Target, a bacterial DUF5615 domain-containing protein: MRILTNENIPTAAVEALRSAGHDVVAVGAVARGSSDKMVLQLAVQENRLLLTFDKDFGELAFGDLHATAGVILLRISARSPSAVADMVVRAIARRDDWGGHFSVIDDTQTRMTALPKRG

Starting nanobody, numbered sequentially along the chain: QVQLVESGGGLVQAGGSLRLSCAASRSGVSFLIMGWYRQAPGKQRELVADILNTGNPSYADSVKGRFTIARDNAKNTAYLQMNSLKPEDTAVYYCNAIYLYEPGLELWGQGTQVTVSS

In silico complex, binder last:
């Protein structure tokens, strides 16, 4: 899948996703310091699934920015780079329907909410 | 057509051990994840353990310290060593595998019954 990772996603997770065959762009490598709105706009422009720890993307994704590729919010308790990498690789591998959804991944489950469609 | 072939289930007394095996029916396939789910009557299926192709395992809290998962990538085979079995471990255990590079594309075994008697 085509993925955009927000700044706080560990490098180890980016590398693990690439090794699993995903096309990953990291905000810290191409757009360091960008606002949440700018990051979501980049994900929309590039048709990339956005991966983030920042819950504020929920408000943005349900607003005027049509995040058609989807948004994944991580609400996991593990914060070490390797633990995040292992968790993210496992969670993303288990589904192919991330597009068009705002999805919350926690330690026990994935909850998915359909994003508003355009018109 | 690739299938997952399971073995190793059965009846055992509490405190006993079983080892489950799960192997791909042919070579030439690569799995990112192999693991087991279990389902007891009247309950939802739950993840028991899985293991990445890197060898990194993950366990449900209810089995940590008692179960050990391993895999042999050359044989496309996973093993679940189940020690200190309790009656609450009684369930049908289903092997699961997820293909490398294909999110959501998975295989399920036929299931094997594990029964732990007191």
């Amino acid at each position: 899948m085509r993925i955009l990772t927000n700044e706080n996603i560990p490098t180890a997770a980016v590398e693990a996703l690439r090794s699993a065959g995903h096309d990953v762009v990291a905000v810290g490598a191409v757009a360091r310091g960008s606002s949440d709105k700018m990051v979501l706009q980049l994900a929309v422009q590039e048709n990339r699934l956005l991966l983030t720890f920042d819950k504020d993307f929920g408000e943005l994704a349900f607003g005027d920015l049509h995040a058609t590729a989807g948004v994944i919010l991580l609400r996991i308790s593990a914060r070490s780079p390797s633990a995040v990498a292992d968790m993210v690789v496992r969670a993303i591998a288990r589904r192919d329907d991330w597009g068009g959804h705002f999805s919350v991944i926690d330690d026990t489950q994935t909850r998915m909410t359909a994003l508003p469609k355009r018109g | 057509q690739v299938q997952l072939v399971e073995s190793g289930g059965g009846l055992v007394q509490a405190g006993g051990s079983l080892r489950l095996s799960c192997a791909a029916s042919r070579s030439g396939v690569s799995f990112l994840i192999m693991g087991w789910y279990r389902q007891a009557p009247g309950k939802q299926r739950e993840l028991v353990a899985d293991i990445l192709n890197t060898g990194n395992p993950s366990y449900a809290d209810s089995v940590k310290g008692r179960f050990t998962i391993a895999r042999d990538n050359a044989k496309n085979t996973a093993y679940l060593q189940m020690n200190s079995l309790k009656p609450e471990d009684t369930a049908v255990y289903y092997c699961n595998a997820i293909y490398l590079y294909e999110p959501g594309l998975e295989l399920w075994g036929q299931g094997t019954q594990v029964t732990v008697s007191s």

All structures and outcomes below come from computational prediction, assessed at the binding interface, and none has been measured.

## Step 1: L52M

Problem: In the binder's CDR2, L52 packs against the target's helical residues D86 and R90. What does L52M do?

Solution: Predicted affinity decreases. M52 keeps the contact with R90 but loses D86, suggesting that branched leucine fits this spot better than a straight, flexible chain.

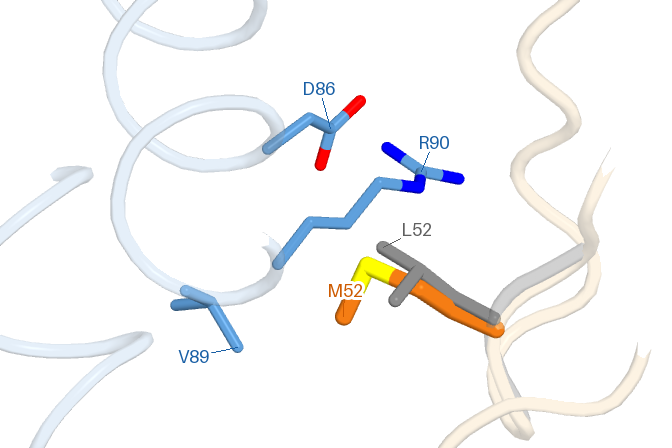
L52M near target D86, V89 and R90, with the old side chain in gray, the new one in orange and target residues in blue. Each close-up shows one of several predicted models, with close polar atoms joined by dashes; the text follows the consensus of the predictions, so the two can differ.

## Step 2: L100N/P103I/G104I

Problem: In CDR3, L100 grazes target A20, P103 rests on A93, and G104 forms a backbone-to-backbone hydrogen bond with A93. How does L100N/P103I/G104I fare?

Solution: The combination is predicted to be severely damaging, and no reliable binding pose emerges. Isoleucine may obstruct the close backbone approach that glycine allows, though any of the replacements could be responsible.

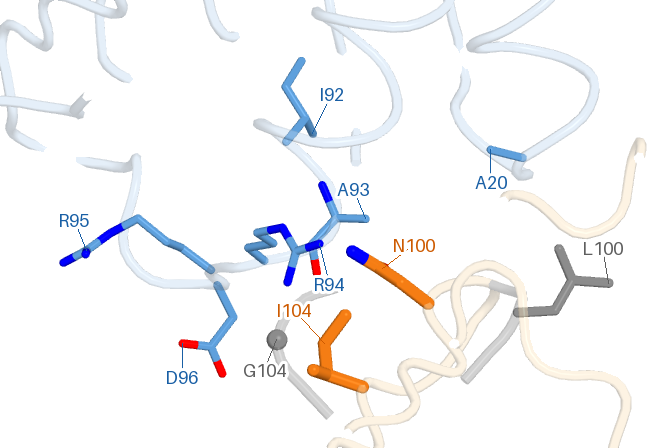
L100N and G104I, overlaid on the earlier design's pose, near target A20, A93 and D96.

## Step 3: L52F

Problem: L52F puts an aromatic ring where the binder's leucine meets target D86 and R90. What follows?

Solution: The calculation strongly disfavors it and cannot place the binder with confidence. Since methionine also falls short, this site probably depends on leucine's size and shape, beyond hydrophobicity alone.

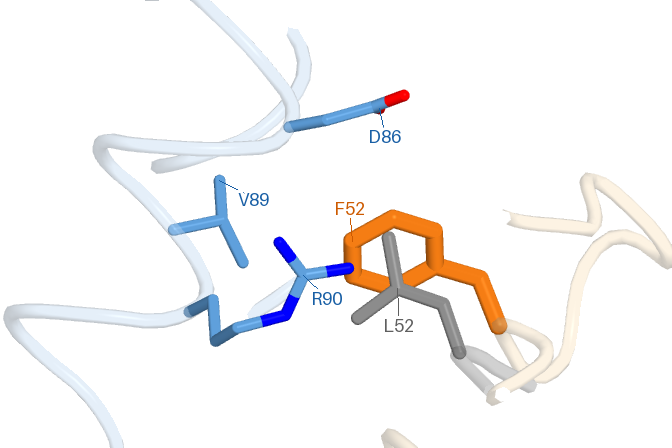
L52F beside target D86, V89 and R90.

## Step 4: L100V/Y101L/G104D

Problem: Binder Y101 lies against target A20 and G21, where a helix gives way to a loop. L100 brushes A20, and G104 bonds to the A93 backbone. What is the effect of L100V/Y101L/G104D?

Solution: Predicted affinity falls sharply, with no dependable pose. Aspartate at 104 removes glycine's flexibility and brings negative charge near target D96. That is a plausible cause, but it cannot be separated from the other replacements.

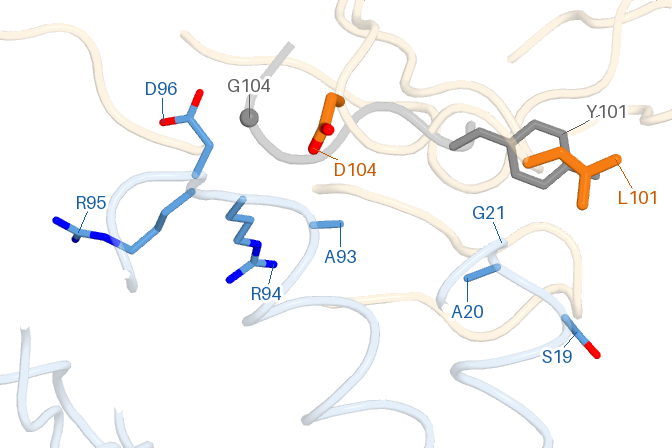
Y101L and G104D near target A20, G21, A93 and D96.

## Step 5: L32M/I33W/G104E

Problem: In CDR1, L32 packs on target V89 and I33 on R90, while CDR3's G104 pairs with the A93 backbone. How does the binder respond to L32M/I33W/G104E?

Solution: This set is heavily disfavored, and the model finds no convincing complex. Tryptophan may be too bulky beside R90, or glutamate may disturb the backbone contact at 104.

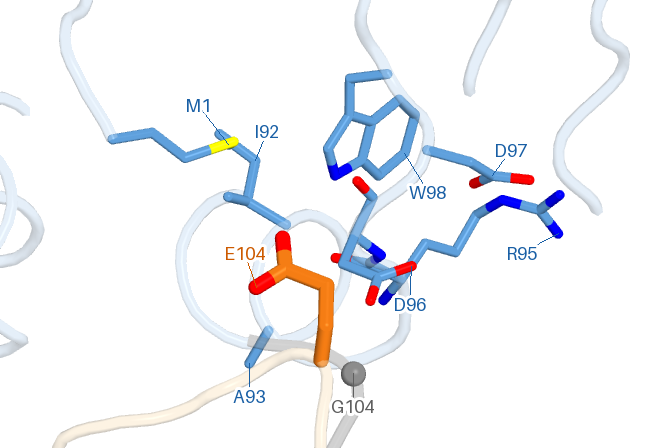
G104E, overlaid on the earlier design's pose, near target A93, D96 and D97.

## Step 6: L32P

Problem: The binder's L32 makes a hydrophobic contact with target V89. What happens with L32P alone?

Solution: Predicted affinity drops steeply, and the pose becomes uncertain. Proline has less reach than leucine and constrains the backbone, so it may both give up the V89 contact and distort CDR1.

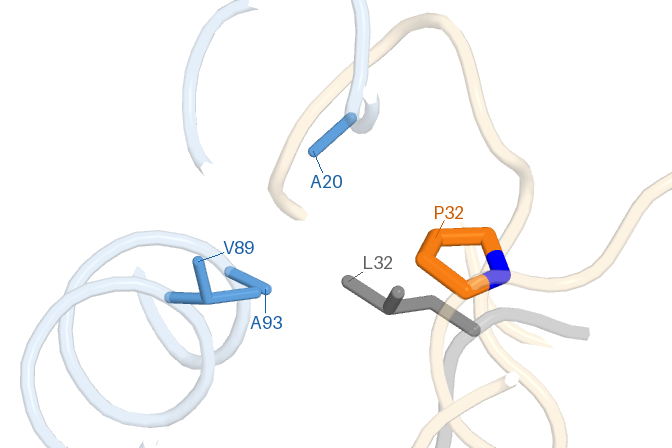
L32P beside target A20, V89 and A93.

## Step 7: L32F/N56D/P103R

Problem: In CDR2, N56 packs against and hydrogen-bonds to target D86, and also has a backbone hydrogen bond to R90. L32 touches V89, and P103 touches A93. What does L32F/N56D/P103R do?

Solution: It is predicted to be very damaging, leaving no trustworthy pose. Aspartate at 56 would face the like-charged D86, although the larger side chains at 32 and 103 could also interfere.

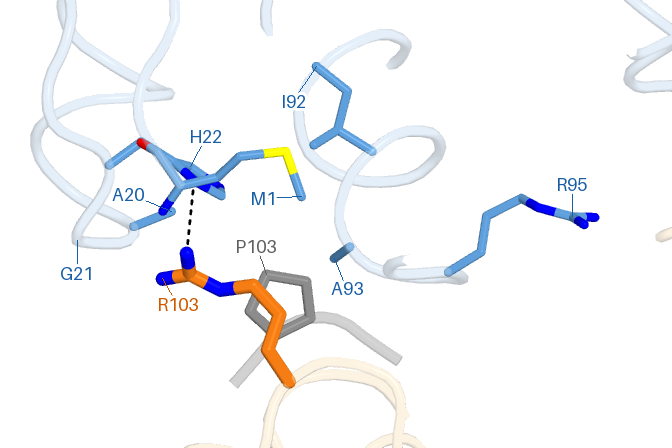
P103R near target M1, H22, A93 and R95.

## Step 8: N56Y

Problem: N56Y exchanges the binder's amide, which bonds to target D86, for a large ring bearing a hydroxyl. How is it received?

Solution: The calculation disfavors it. Y56 retains the backbone hydrogen bond to R90 but loses both packing and bonding with D86, and firmer L100 contact with A20 does not compensate. Tyrosine probably holds its hydroxyl too far out to reach the carboxylate.

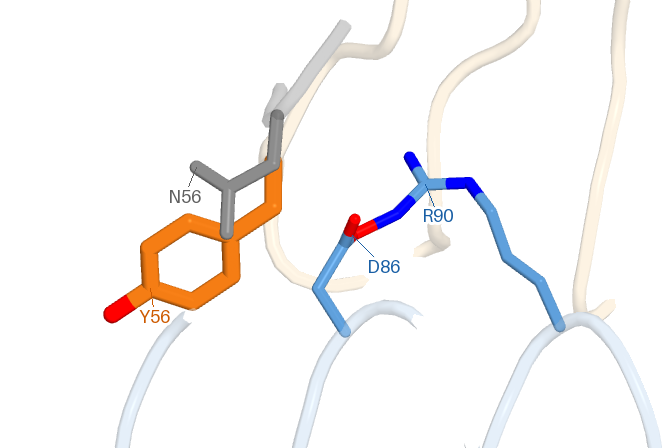
N56Y beside target D86 and R90.

## Step 9: N56S

Problem: N56S places a small hydroxyl side chain at the same binder position, facing target D86 and R90. What is the result?

Solution: Predicted affinity increases, and this design becomes the running best. S56 gives up the packing on D86 but preserves the hydrogen bonds to D86 and R90. A short donor seems to suit this site, perhaps because it bonds with less crowding.

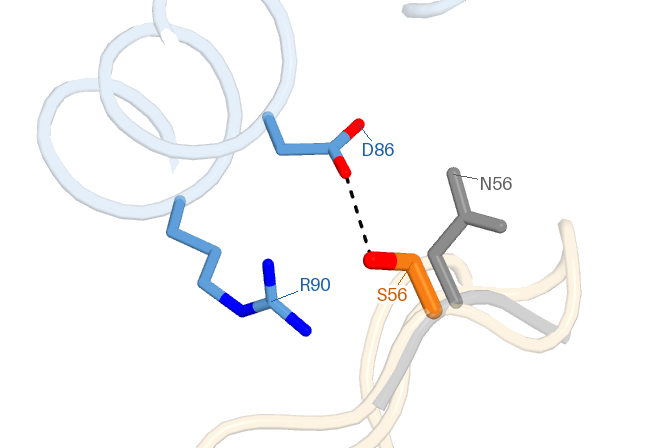
N56S beside target D86 and R90.

## Step 10: I33V/S56D/N96R

Problem: In the running best, I33 packs on target R90, S56 bonds to D86 and R90, and CDR3's N96 only skims R94. How does I33V/S56D/N96R compare?

Solution: It is strongly disfavored, with no credible pose. Charge repulsion is a reasonable guess, since binder D56 would face target D86 and binder R96 would approach target R94. The shorter residue at 33 may also contribute.

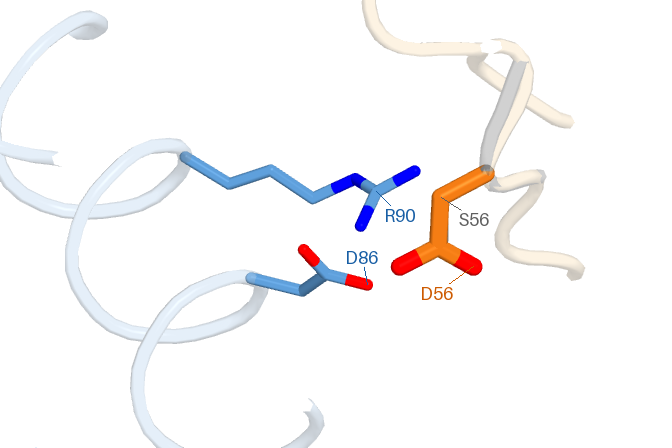
S56D, overlaid on the earlier design's pose, beside target D86 and R90.

## Step 11: Y101N/L105K/E106D

Problem: Binder Y101 packs on target A20 and G21, whereas L105 and E106, further along CDR3, have no lasting target contact. What does Y101N/L105K/E106D bring?

Solution: The set is predicted to be advantageous, and all of it joins N56S in the running best. N101 makes a backbone-to-backbone hydrogen bond with A20 and also bonds to the G21 backbone, while P103 settles against A93. Exposed backbone at a helix end may suit an amide better than a ring. K105 and D106 make no steady contact, but indirect effects from them cannot be excluded.

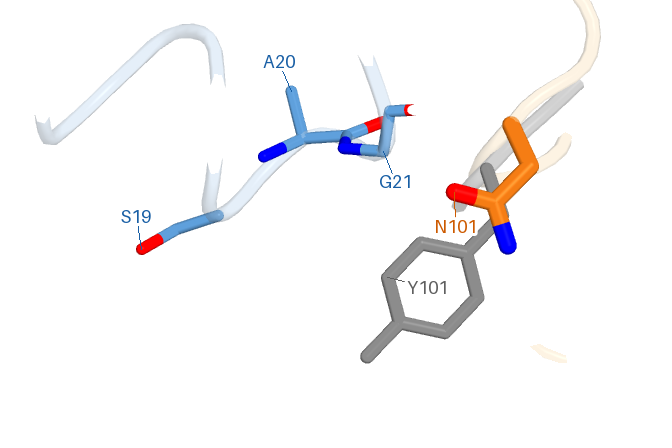
Y101N beside target S19, A20 and G21.

## Step 12: L32F/S56L/S58A

Problem: Binder L32 now touches target A20 and V89, S56 bonds to D86 and R90, and CDR2's S58 packs on R90. What is expected of L32F/S56L/S58A?

Solution: Predicted affinity decreases greatly. F32 reaches A93 as well, A58 stays on R90, and binder Y37 and N96 gain contacts with R94. However, L56 only packs on D86 without bonding to it, L52 loses D86, and N101 loses its bond to G21. The added contacts apparently cannot offset those lost, and a nonpolar side chain is a poor partner for a carboxylate.

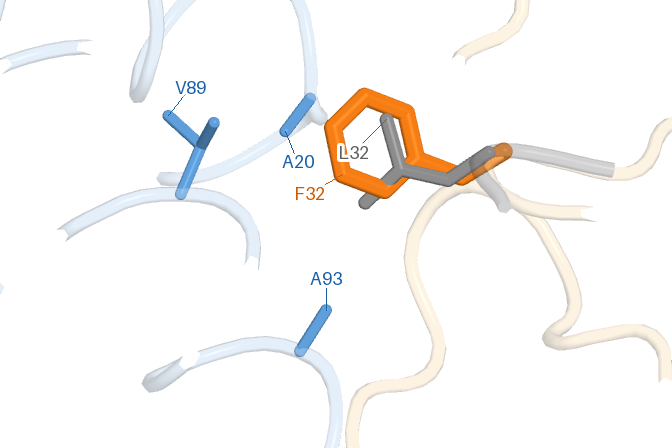
L32F beside target A20, V89 and A93.

## Step 13: S30T/S58L/I98V

Problem: In CDR1, S30 has no steady contact with the target. S58 lies on target R90, and CDR3's I98 packs on A93 and R94. How does S30T/S58L/I98V fare?

Solution: The calculation favors it, and these replacements are carried into the running best. T30 stays off the target, L58 and V98 keep their predecessors' partners, and binder N96 gains a hydrogen bond to R94. Leucine may cover more of R90's aliphatic stem, and valine may leave room for R94 to meet N96, but no replacement is tested alone.

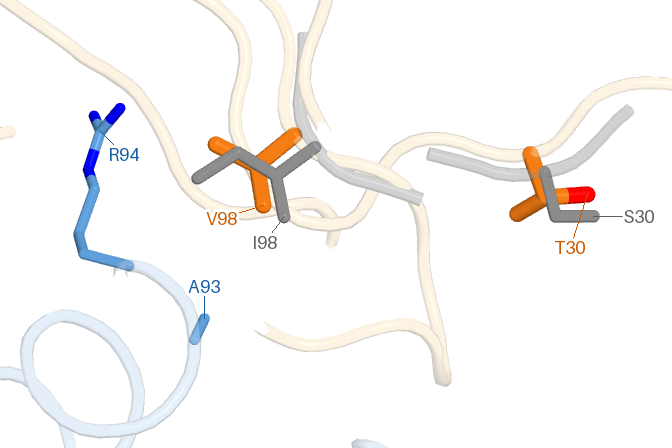
I98V and S30T, shown with target A93 and R94.

## Step 14: L100F/P103A/D106L

Problem: In the running best, L100 packs on target A20, P103 now rests on M1, and D106 only grazes R94. What does L100F/P103A/D106L do?

Solution: It is predicted to be damaging. F100 and A103 keep the same partners, L106 brushes A93 and R94, and G104 gains a backbone-to-backbone hydrogen bond with R95. These contacts do not explain the decline, though losing proline's rigidity might matter.

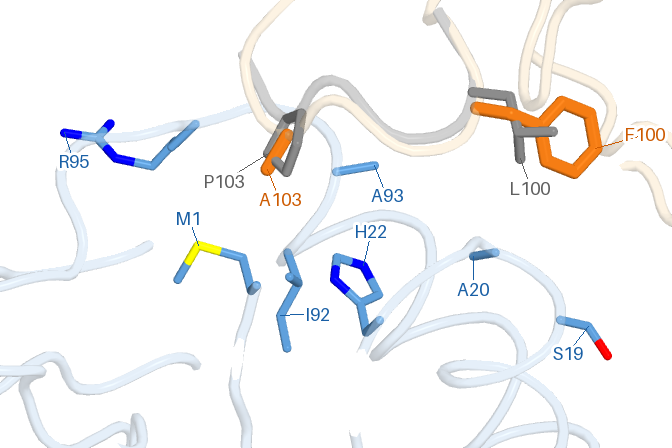
P103A and L100F near target M1, A20 and A93.

## Step 15: I51N/N101V/G104E

Problem: CDR2's I51 makes only marginal contact with target R90, N101 bonds to the G21 backbone, and G104 bonds to the A93 backbone. What follows from I51N/N101V/G104E?

Solution: Predicted affinity falls a long way, and no pose is well supported. Valine's side chain cannot hydrogen-bond, and glutamate again displaces the glycine. Position 51 also usually points into a nanobody's core, where asparagine could be destabilizing.

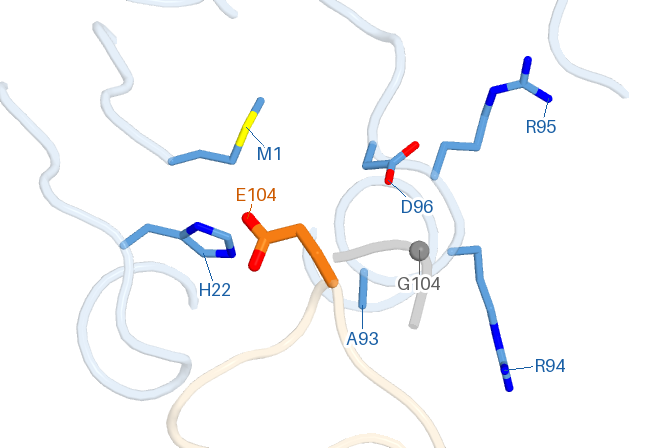
G104E near target A93, R95 and D96.

## Step 16: L100K

Problem: Binder L100 packs on target A20. What happens when L100K introduces a positive charge here?

Solution: It is predicted to be tolerated, with essentially no change, and the running best keeps leucine. K100 still packs on A20 and adds a hydrogen bond to the S19 backbone. Lysine's hydrocarbon stem probably stands in for leucine, while an exposed bond gains little in competition with water.

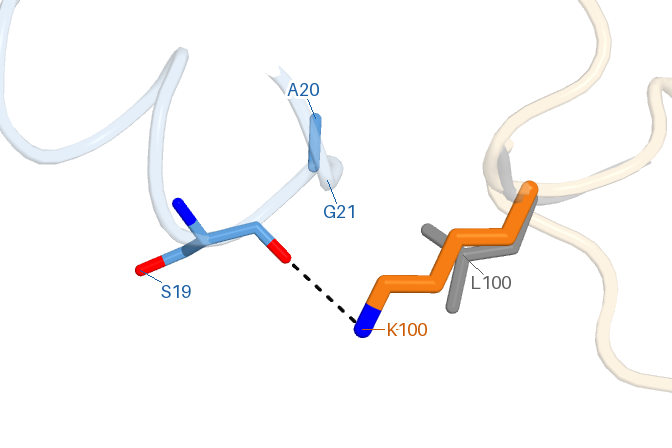
L100K beside target S19, A20 and G21.

## Step 17: E102R

Problem: CDR3's E102 has no persistent contact with the target. What does the charge reversal E102R do?

Solution: Predicted affinity stays about the same, so the replacement is not kept. R102 finds no steady partner either, which suggests that this side chain faces solvent.

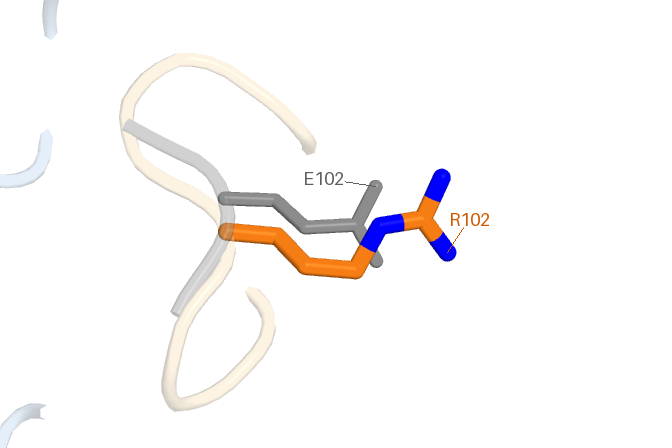
E102R, with no target residue close enough to be drawn.

## Step 18: I51T/L100F/P103I

Problem: Binder I51 skims target R90, L100 lies on A20, and P103 lies on M1. How does I51T/L100F/P103I compare?

Solution: The calculation disfavors it. T51 and F100 keep the same contacts, while I103 extends beyond M1 to A93 and D96. At target R94, I33 gains packing and D106 a salt bridge, but V98 loses its contact. The cause is unclear, although this step and step 14 both install F100 and remove the proline.

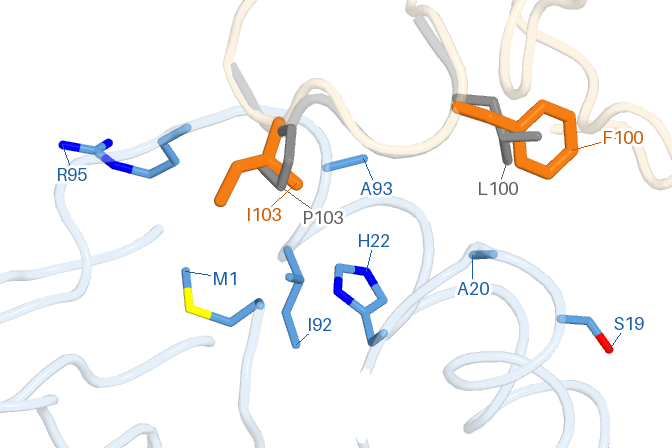
P103I and L100F near target M1, A20, A93 and D96.

## Step 19: N96T/P103W/G104M

Problem: Binder N96 hydrogen-bonds to target R94, P103 packs on M1, and G104 pairs with the A93 backbone. What is the effect of N96T/P103W/G104M?

Solution: The combination is predicted to be highly damaging. T96 scarcely reaches R94, W103 shifts to G21, H22 and A93, and M104 packs on D96 without the backbone bond to A93. The bulkier loop appears to trade specific hydrogen bonds for less useful packing.

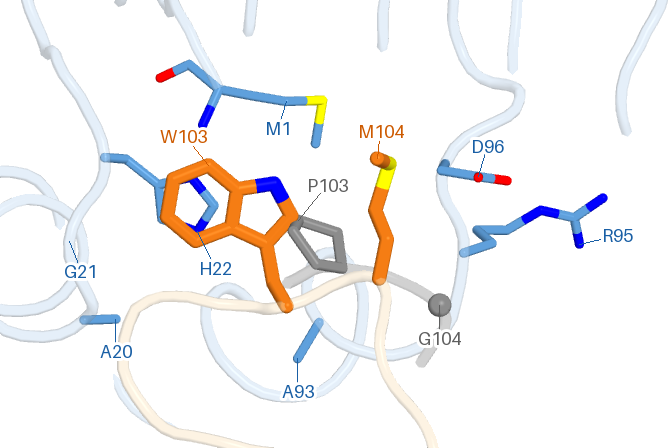
P103W and G104M near target G21, H22, A93 and D96.

## The resulting design

The overall best is the design from step 13, carrying S30T/N56S/S58L/I98V/Y101N/L105K/E106D. The calculation favors it by a wide margin over the starting nanobody and models its interface with confidence.

Final sequence: QVQLVESGGGLVQAGGSLRLSCAASRSGVTFLIMGWYRQAPGKQRELVADILNTGSPLYADSVKGRFTIARDNAKNTAYLQMNSLKPEDTAVYYCNAVYLNEPGKDLWGQGTQVTVSS

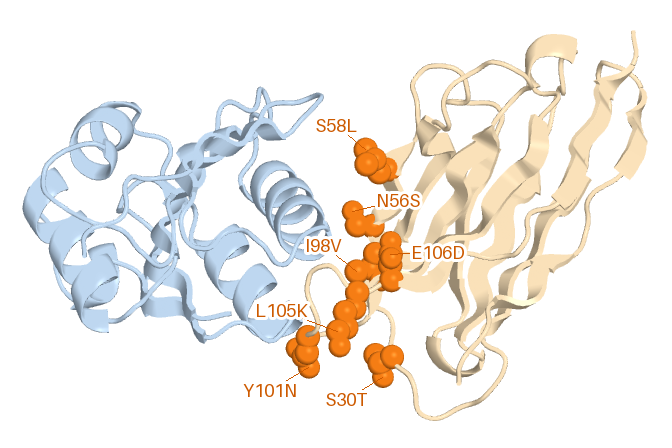
The whole final complex, with the target in pale blue, the binder in pale orange and the side chains that differ from the start as orange spheres.

## What this target wants

The predictions favor a binder that grips the target helix bearing D86, V89, R90, A93 and R94. Binder D50 forms salt bridges with R90 and R94, though it is never varied. Aliphatic side chains supply the packing: I33, L52 and L58 on R90, V98 on A93 and R94, and L32 on V89 and A20. Leucine is preferred to methionine or phenylalanine at 52, and to proline at 32.

Small polar residues provide the favored hydrogen bonds. Serine at 56, facing target D86, is the only gain traced to a single replacement. Binder N96 bonds to target R94, and N101 to the G21 backbone. Further along CDR3, P103 rests on M1 and G104 meets the A93 backbone. Every design that replaces either is disfavored, always alongside other changes, so keeping both is prudent although neither is proven essential.

The calculation leaves room for lysine at 100 and arginine at 102. It argues against tyrosine at 56 and, on weaker evidence from combined replacements, against aspartate or leucine there, like charges facing each other, and added bulk at 103 and 104. Extra packing that costs hydrogen bonds is not predicted to help.